Editing a minibinder against HpxZ

The target is the bacterial oxalurate catabolism protein HpxZ.

Target sequence: MINLDNVDRPAILAEVTAAFYQYEEALVSNNIEALDALFWHDPRTVRLGAGENLYGIEAIRAFRAARPAAGLARDLRHTTITTFGADMAVCSTEFTREGSARLGRQQQTWVRFPYGWRIVAAQVSLMD

Starting binder sequence: SSSSSESEEERRRRERRKRIYSRGMRELSELEAEQMRKAGGNEARREEILKAFAAARKVIERMR

Co-folded model of the target and the binder:
Amino acid sequence: MINLDNVDRPAILAEVTAAFYQYEEALVSNNIEALDALFWHDPRTVRLGAGENLYGIEAIRAFRAARPAAGLARDLRHTTITTFGADMAVCSTEFTREGSARLGRQQQTWVRFPYGWRIVAAQVSLMD
Amino acid sequence: SSSSSESEEERRRRERRKRIYSRGMRELSELEAEQMRKAGGNEARREEILKAFAAARKVIERMR
């Protein structure tokens, strides 16, 4: 059961913050292996992108394999990380990208498995 | 593709990685400070915070 006393426990918040920046580094480097290692390997994993809806880890892998490496760099702002108990977190951020005037937003749901933290759901959108 | 063009791309990638590293380290420091303020004089809690954030910094340092 979650109550306010186990929101943002220091050790959990620190772990997820590090995982979030591991993800960001892997993304801007287009490190396919590192990105795959940070996502939950399951047919229930979901990534809703700005231009595509990906259901299951296999669809996500195919998308990454087909995605151009160029244009992945971005600058983050208003990054918010909140942890709930020992095993769940939500990471939210705004971002801007070279070559685009549109403000991006991303949310990720992270879950702690015996083998570490994994993204189980992610959404990316662009504002007008 | 000229060699100066490729060097510029490599330099930009390195600079972007440095920015991500710096942002991650800064956010960990800000979060740690906030957690320390909440802990006050509770020595056991402060030690827990120190250990947790030291471990997280090591993870980010591996990105360099």

All structures here are computer models, and every effect on binding is predicted from them, not measured.

The likely effect of F53L is that binding gets weaker. In the starting design, which serves as the parent, F53 on the binder's second helix rests against target P10 and A14. Leucine keeps only the A14 contact, while binder L31 shifts from target T17 to A14. The smaller side chain probably fills this nonpolar patch less well than the ring does. F53 stays.

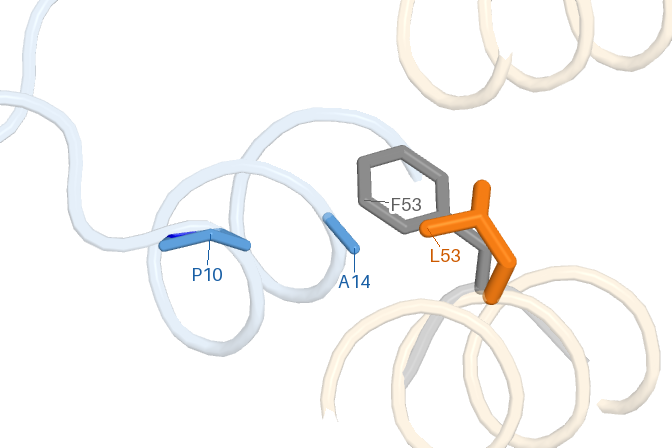
F53L beside target P10 and A14, with the old side chain in gray, the new one in orange and target residues in blue. Dashes in these pictures mark polar contacts in a single prediction; some don't hold up in repeat predictions, and the text doesn't count them.

Consider M63Y. Relative to the parent, predicted affinity is sharply lowered. M63, at the end of the binder's second helix, lies against target Y21, Q22 and E25. Tyrosine adds a hydrogen bond to Q22 but loses Y21. A flexible methionine seems to follow this surface in a way that a rigid ring cannot, and the edit is dropped.

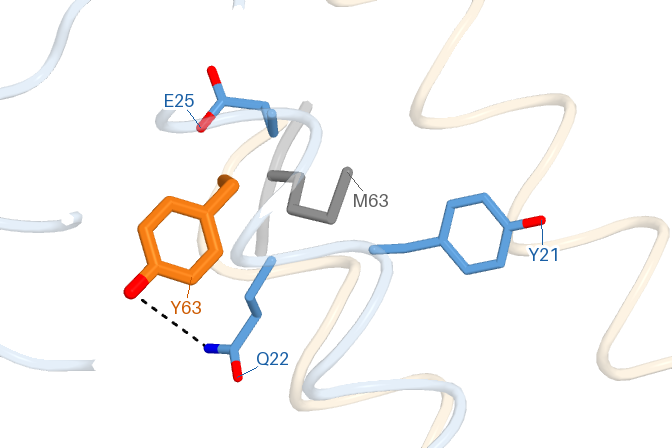
M63Y with target Y21, Q22 and E25.

Status of G24A: predicted affinity improved over the parent. G24, in the binder's first helix, only grazes target Y21, whereas the alanine methyl group sits against it. That small addition of nonpolar contact may explain the gain, along with alanine's greater tendency to form a helix. This variant becomes the parent.

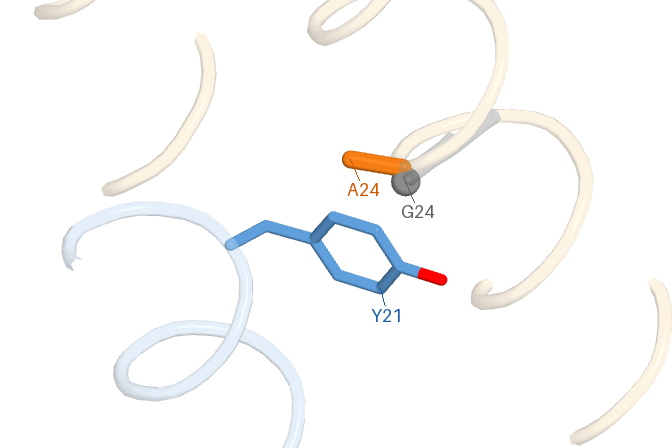
G24A with target Y21.

With I20V, binding is expected to get stronger. Both side chains reach from the binder's first helix to target E24, E25 and V28, so the contacts alone do not explain the gain. Valine is also branched and nonpolar but has one carbon fewer, and it may fit the same space with less strain. The parent now carries G24A and I20V.

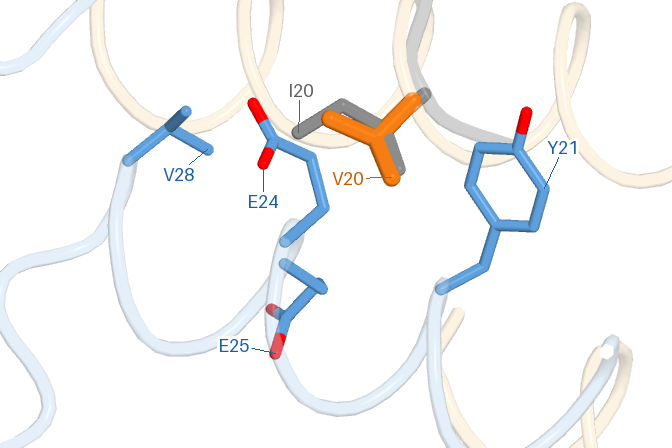
I20V with target Y21, E24, E25 and V28.

Consider R19K. Computed affinity is neither raised nor lowered relative to the parent. R19, on the binder's first helix, forms a salt bridge with target D75 in the starting model, but in the present parent it only brushes D75 and A73. Lysine makes the bridge again. An ion pair at the rim of an interface competes with water, which may be why it adds so little. R19 stays.

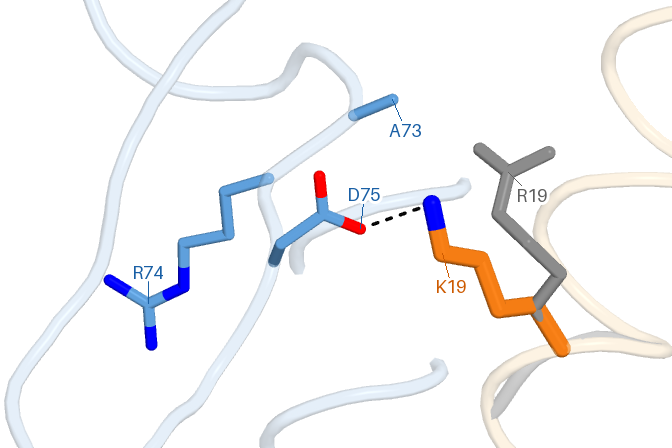
R19K with target A73, R74 and D75.

Status of S4P: modelled affinity retained from the parent. Position 4 lies in a loop near the binder's N terminus, where neither serine nor proline makes lasting contact with the target. Proline restricts the backbone, but apparently too far from the interface to matter. The edit is not kept.

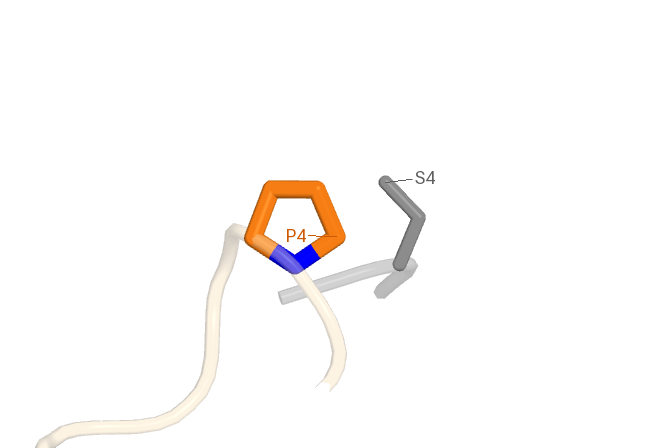
S4P, with the old binder laid onto the new pose and no target residue near enough to draw.

The likely effect of R23Q is that binding gets neither stronger nor weaker. From the binder's first helix, R23 hydrogen bonds to target Y21, T79 and the backbone of L76, and also lies against Y21 and L76. Glutamine keeps that packing and the backbone bond but gives up the other bonds. Elsewhere, binder E48 meets target P10. The bonds to Y21 and T79 appear dispensable, though the parent keeps R23.

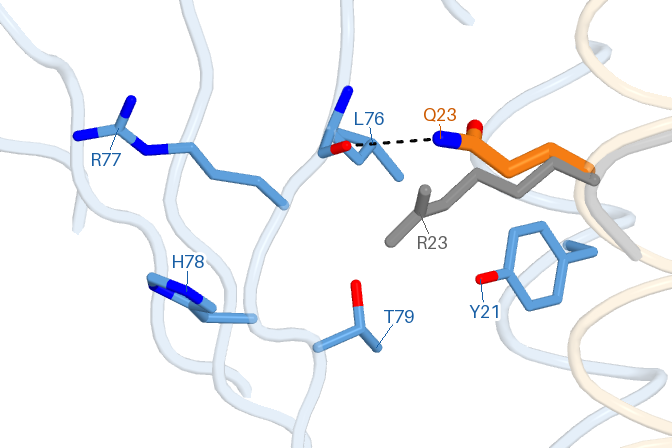
R23Q with target Y21 and the stretch from L76 to T79.

Consider R23L at the same site. Predicted affinity is level with the parent's. Leucine can make none of arginine's side-chain hydrogen bonds, yet it still covers target Y21 and L76. Binder R13 gains a bond to the backbone of target S29, binder R17 also reaches S29, and binder L31 leaves target L13. Arginine, glutamine and leucine share the same packing, which suggests that it matters more here than charge does. The parent is unchanged.

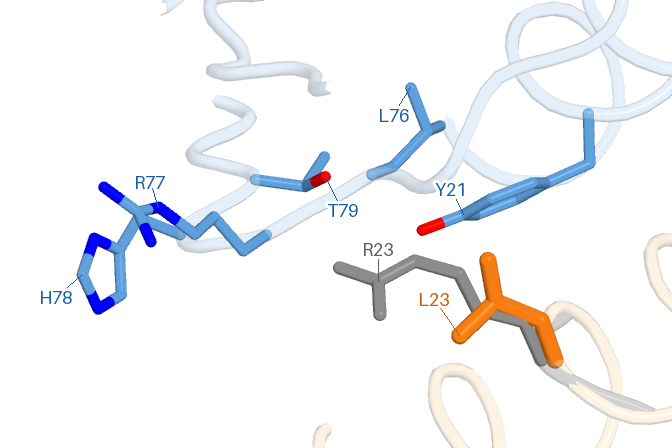
R23L with target Y21, L76, R77, H78 and T79.

Status of A24F: predicted affinity greatly diminished versus the parent. Where alanine touches only target Y21, phenylalanine reaches F20 and E24 as well, and binder I60 also picks up Y21. However, binder V20 comes away from target E24 and E25, and binder R16 loses its hydrogen bond to the backbone of target V28. The ring probably acts as a wedge, making its own contacts while lifting its neighbors on the first helix. A24 stays.

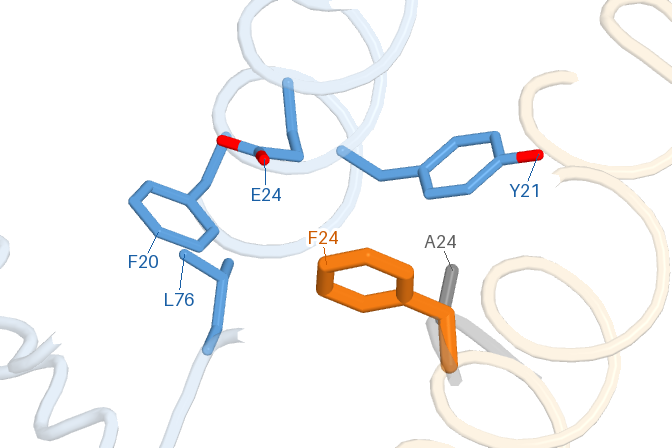
A24F with target F20, Y21, E24 and L76.

The likely effect of A24W is that binding gets much weaker. Tryptophan spreads from target Y21 to E24 and E25, and the surrounding contacts rearrange. Binder R16 leaves target V28 for the backbone of R74, and binder R17 loses target E25. New contacts, from binder Y21 to target E25 and from binder L28 to target Y21, do not compensate. Taken with glycine and phenylalanine, this points to a space that suits a methyl group and is too tight for a ring. The edit is dropped.

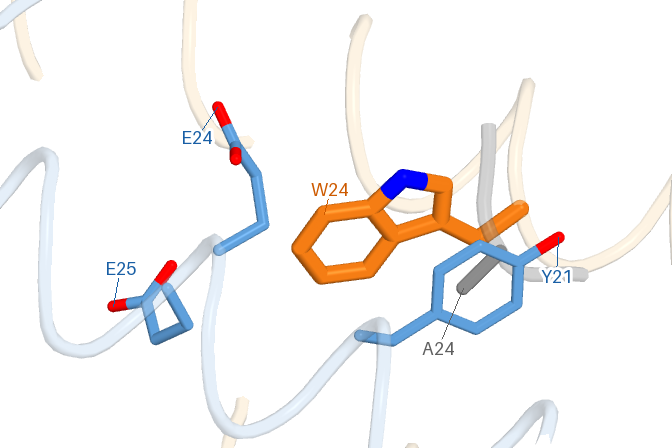
A24W with target Y21, E24 and E25.

Consider L31F. Relative to the parent, modelled affinity is about the same. L31, further along the binder's first helix, contacts target L13 and T17. Phenylalanine holds both and extends to target I81. There seems to be room for a larger nonpolar group here, but the added reach brings no clear benefit, so L31 stays.

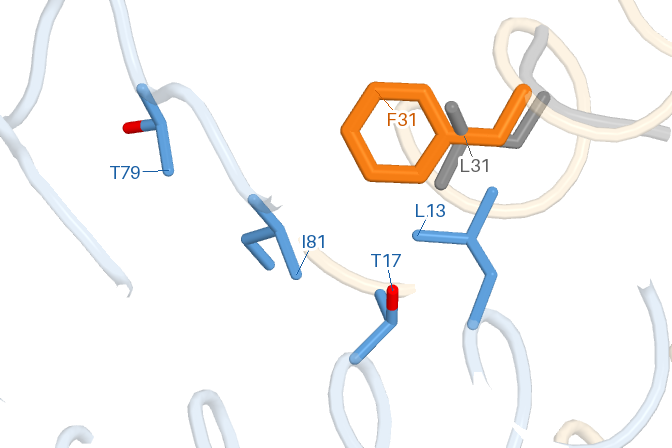
L31F with target L13, T17, T79 and I81.

Status of R17F: computed affinity retained. R17, on the binder's first helix, lies against target E25 in the parent, without the salt bridge seen in the starting model. Phenylalanine makes the same contact with no charge at all. This suggests that the position mainly supplies surface for the glutamate to rest against. The edit is not carried forward.

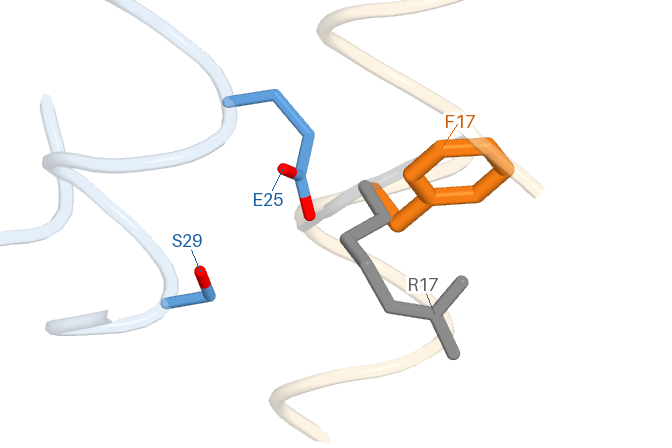
R17F with target E25 and S29.

R13K is expected to leave binding much as it is. Arginine and lysine both touch target S29 from the early part of the binder's first helix. One long, positive side chain replaces another at the edge of the interface, and the unchanged contact is consistent with the result. R13 stays.

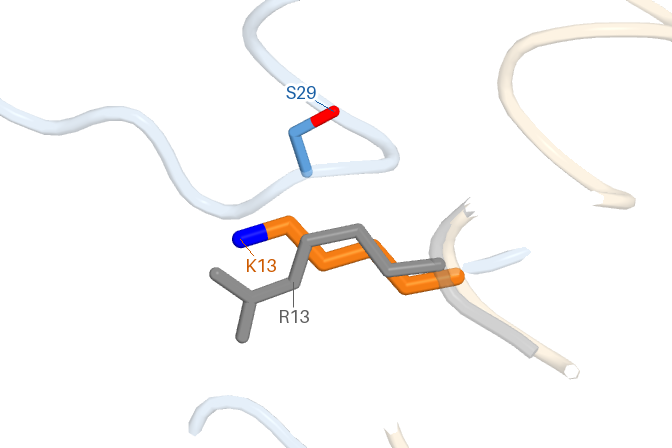
R13K with target S29.

Consider A52N. Predicted affinity falls far below the parent's. A52, on the binder's second helix, sits against target A11. Asparagine keeps that contact, but binder Q35 loses its hydrogen bond to the backbone of target D8. So small a change in contacts hardly explains so large a drop. More plausibly, the helix passes too close to the target to accommodate a larger, polar side chain that finds no hydrogen-bond partner there. The edit is dropped.

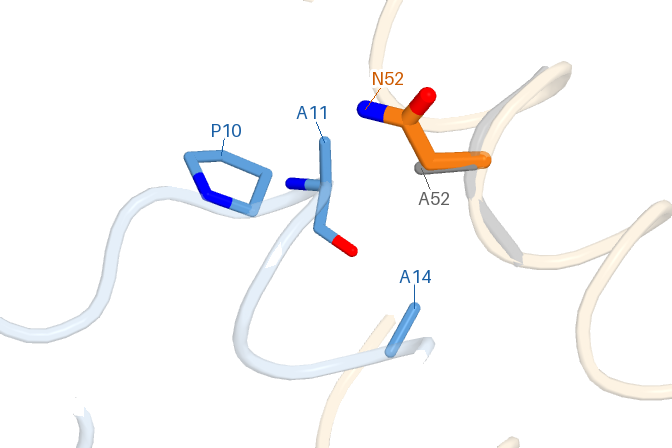
A52N with target P10, A11 and A14.

Status of A52D: predicted affinity greatly diminished. In place of the parent's contact between binder A52 and target A11, the model offers no reliable placement of the binder, so new contacts cannot be read. Aspartate is about the size of asparagine and adds a charge that is costly to bury. Both results fit a need for something small and nonpolar, and A52 stays.

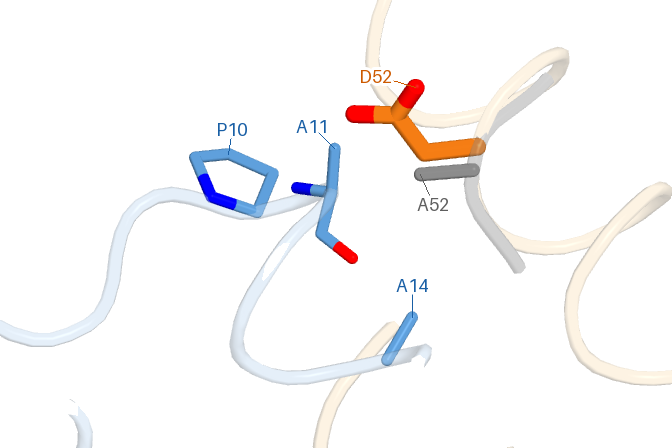
A52D, laid onto the parent's pose, with target P10, A11 and A14.

The likely effect of R13Q is no real change in binding. Glutamine keeps arginine's contact with target S29 and adds a hydrogen bond to its backbone, while binder R16 loses its bond to the backbone of target V28. The gain and loss may cancel, or both may be worth little at this exposed edge. Position 13 does not appear to need a charge. The parent is unchanged.

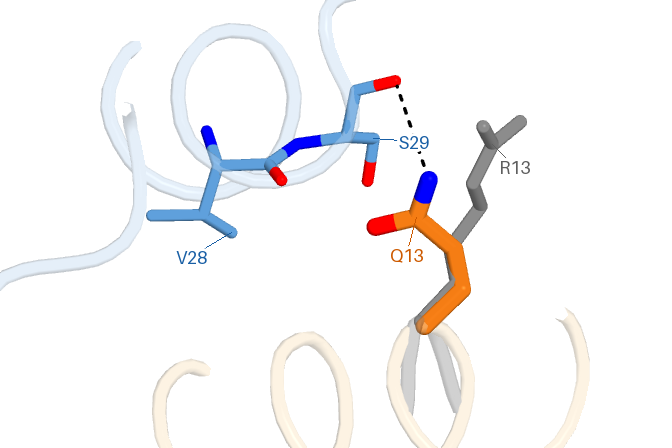
R13Q with target V28 and S29.

Consider E48F. Relative to the parent, computed affinity is lowered. E48, on the binder's second helix, scarcely reaches target P10, whereas phenylalanine lies against both P10 and A11. The contacts do not explain the loss. The ring might crowd this end of the target helix, or the glutamate might offer a longer-range electrostatic benefit. E48 stays.

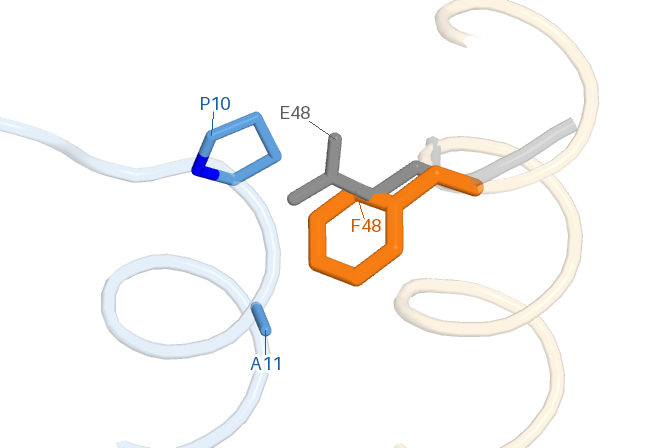
E48F with target P10 and A11.

Status of R16N: predicted affinity on a par with the parent. R16, on the binder's first helix, touches target V28 and A73 and hydrogen bonds to the V28 backbone. The shorter asparagine keeps only the packing against V28. The bond therefore seems to contribute little, and its loss in A24F and A24W is more likely a sign of displacement than the cause of those drops. The edit is not kept.

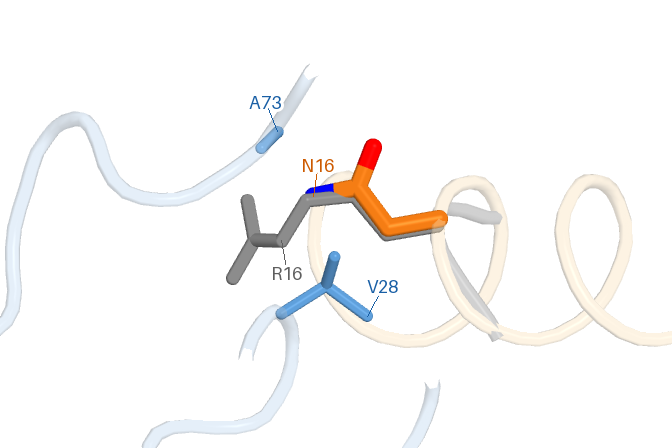
R16N with target V28 and A73.

With Q35G, binding is expected to get neither stronger nor weaker. Q35, late in the binder's first helix, hydrogen bonds to the backbone of target D8 and rests on P10, which glycine only skims. Other residues fill in: binder E48 forms a salt bridge with target R9 and touches A11, and binder F53 regains a contact with target P10 that the parent lacks. Binder R16 loses its bond to target V28. The new contacts may offset the missing side chain, but with no net gain Q35 stays.

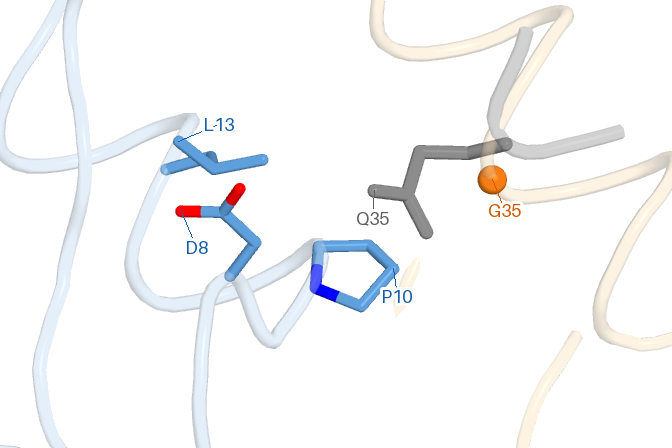
Q35G with target D8, P10 and L13.

The best design overall is the parent carrying G24A and I20V. It is predicted to bind more strongly than the starting design, and its interface is modelled with confidence.

Final binder sequence: SSSSSESEEERRRRERRKRVYSRAMRELSELEAEQMRKAGGNEARREEILKAFAAARKVIERMR

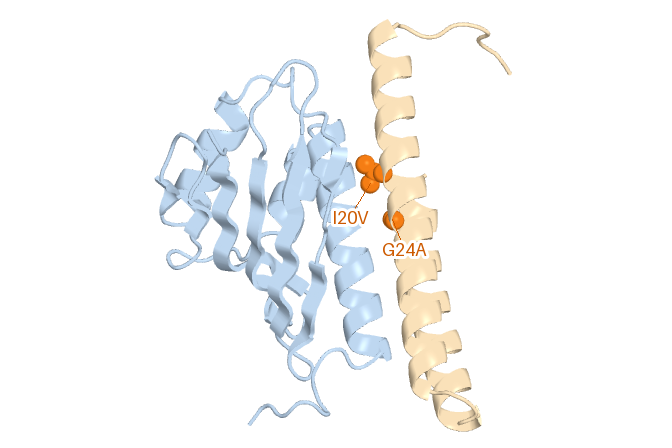
The final complex, with the target in pale blue, the binder in pale orange and the side chains from G24A and I20V as orange spheres.

The predictions favor a binder that lays two helices closely along the target helix running from P10 to S29, using compact, mostly nonpolar side chains. Target Y21 is central, surrounded by binder R23, A24, E27 and M63. Binder position 24 does best with alanine, position 20 prefers valine to isoleucine against target E24, E25 and V28, and position 63 prefers flexible methionine to tyrosine. Near target A11 and A14, the preference is for alanine at binder position 52 and phenylalanine at 53. Binder E27, L28, I49, A56, V59 and I60 also line the interface, but their preferences are untested.

There is more freedom at binder positions 23 and 31, where every side chain tried preserves the packing, and at 13, 16, 17, 19 and 35, where adding or removing a charge or hydrogen bond leaves predicted affinity about the same. The models argue against aromatic rings at binder positions 24, 48 and 63, larger polar or charged groups at 52, and shrinking 53 to leucine. Against this target, they favor a side chain that fits the available space over one that simply touches more residues.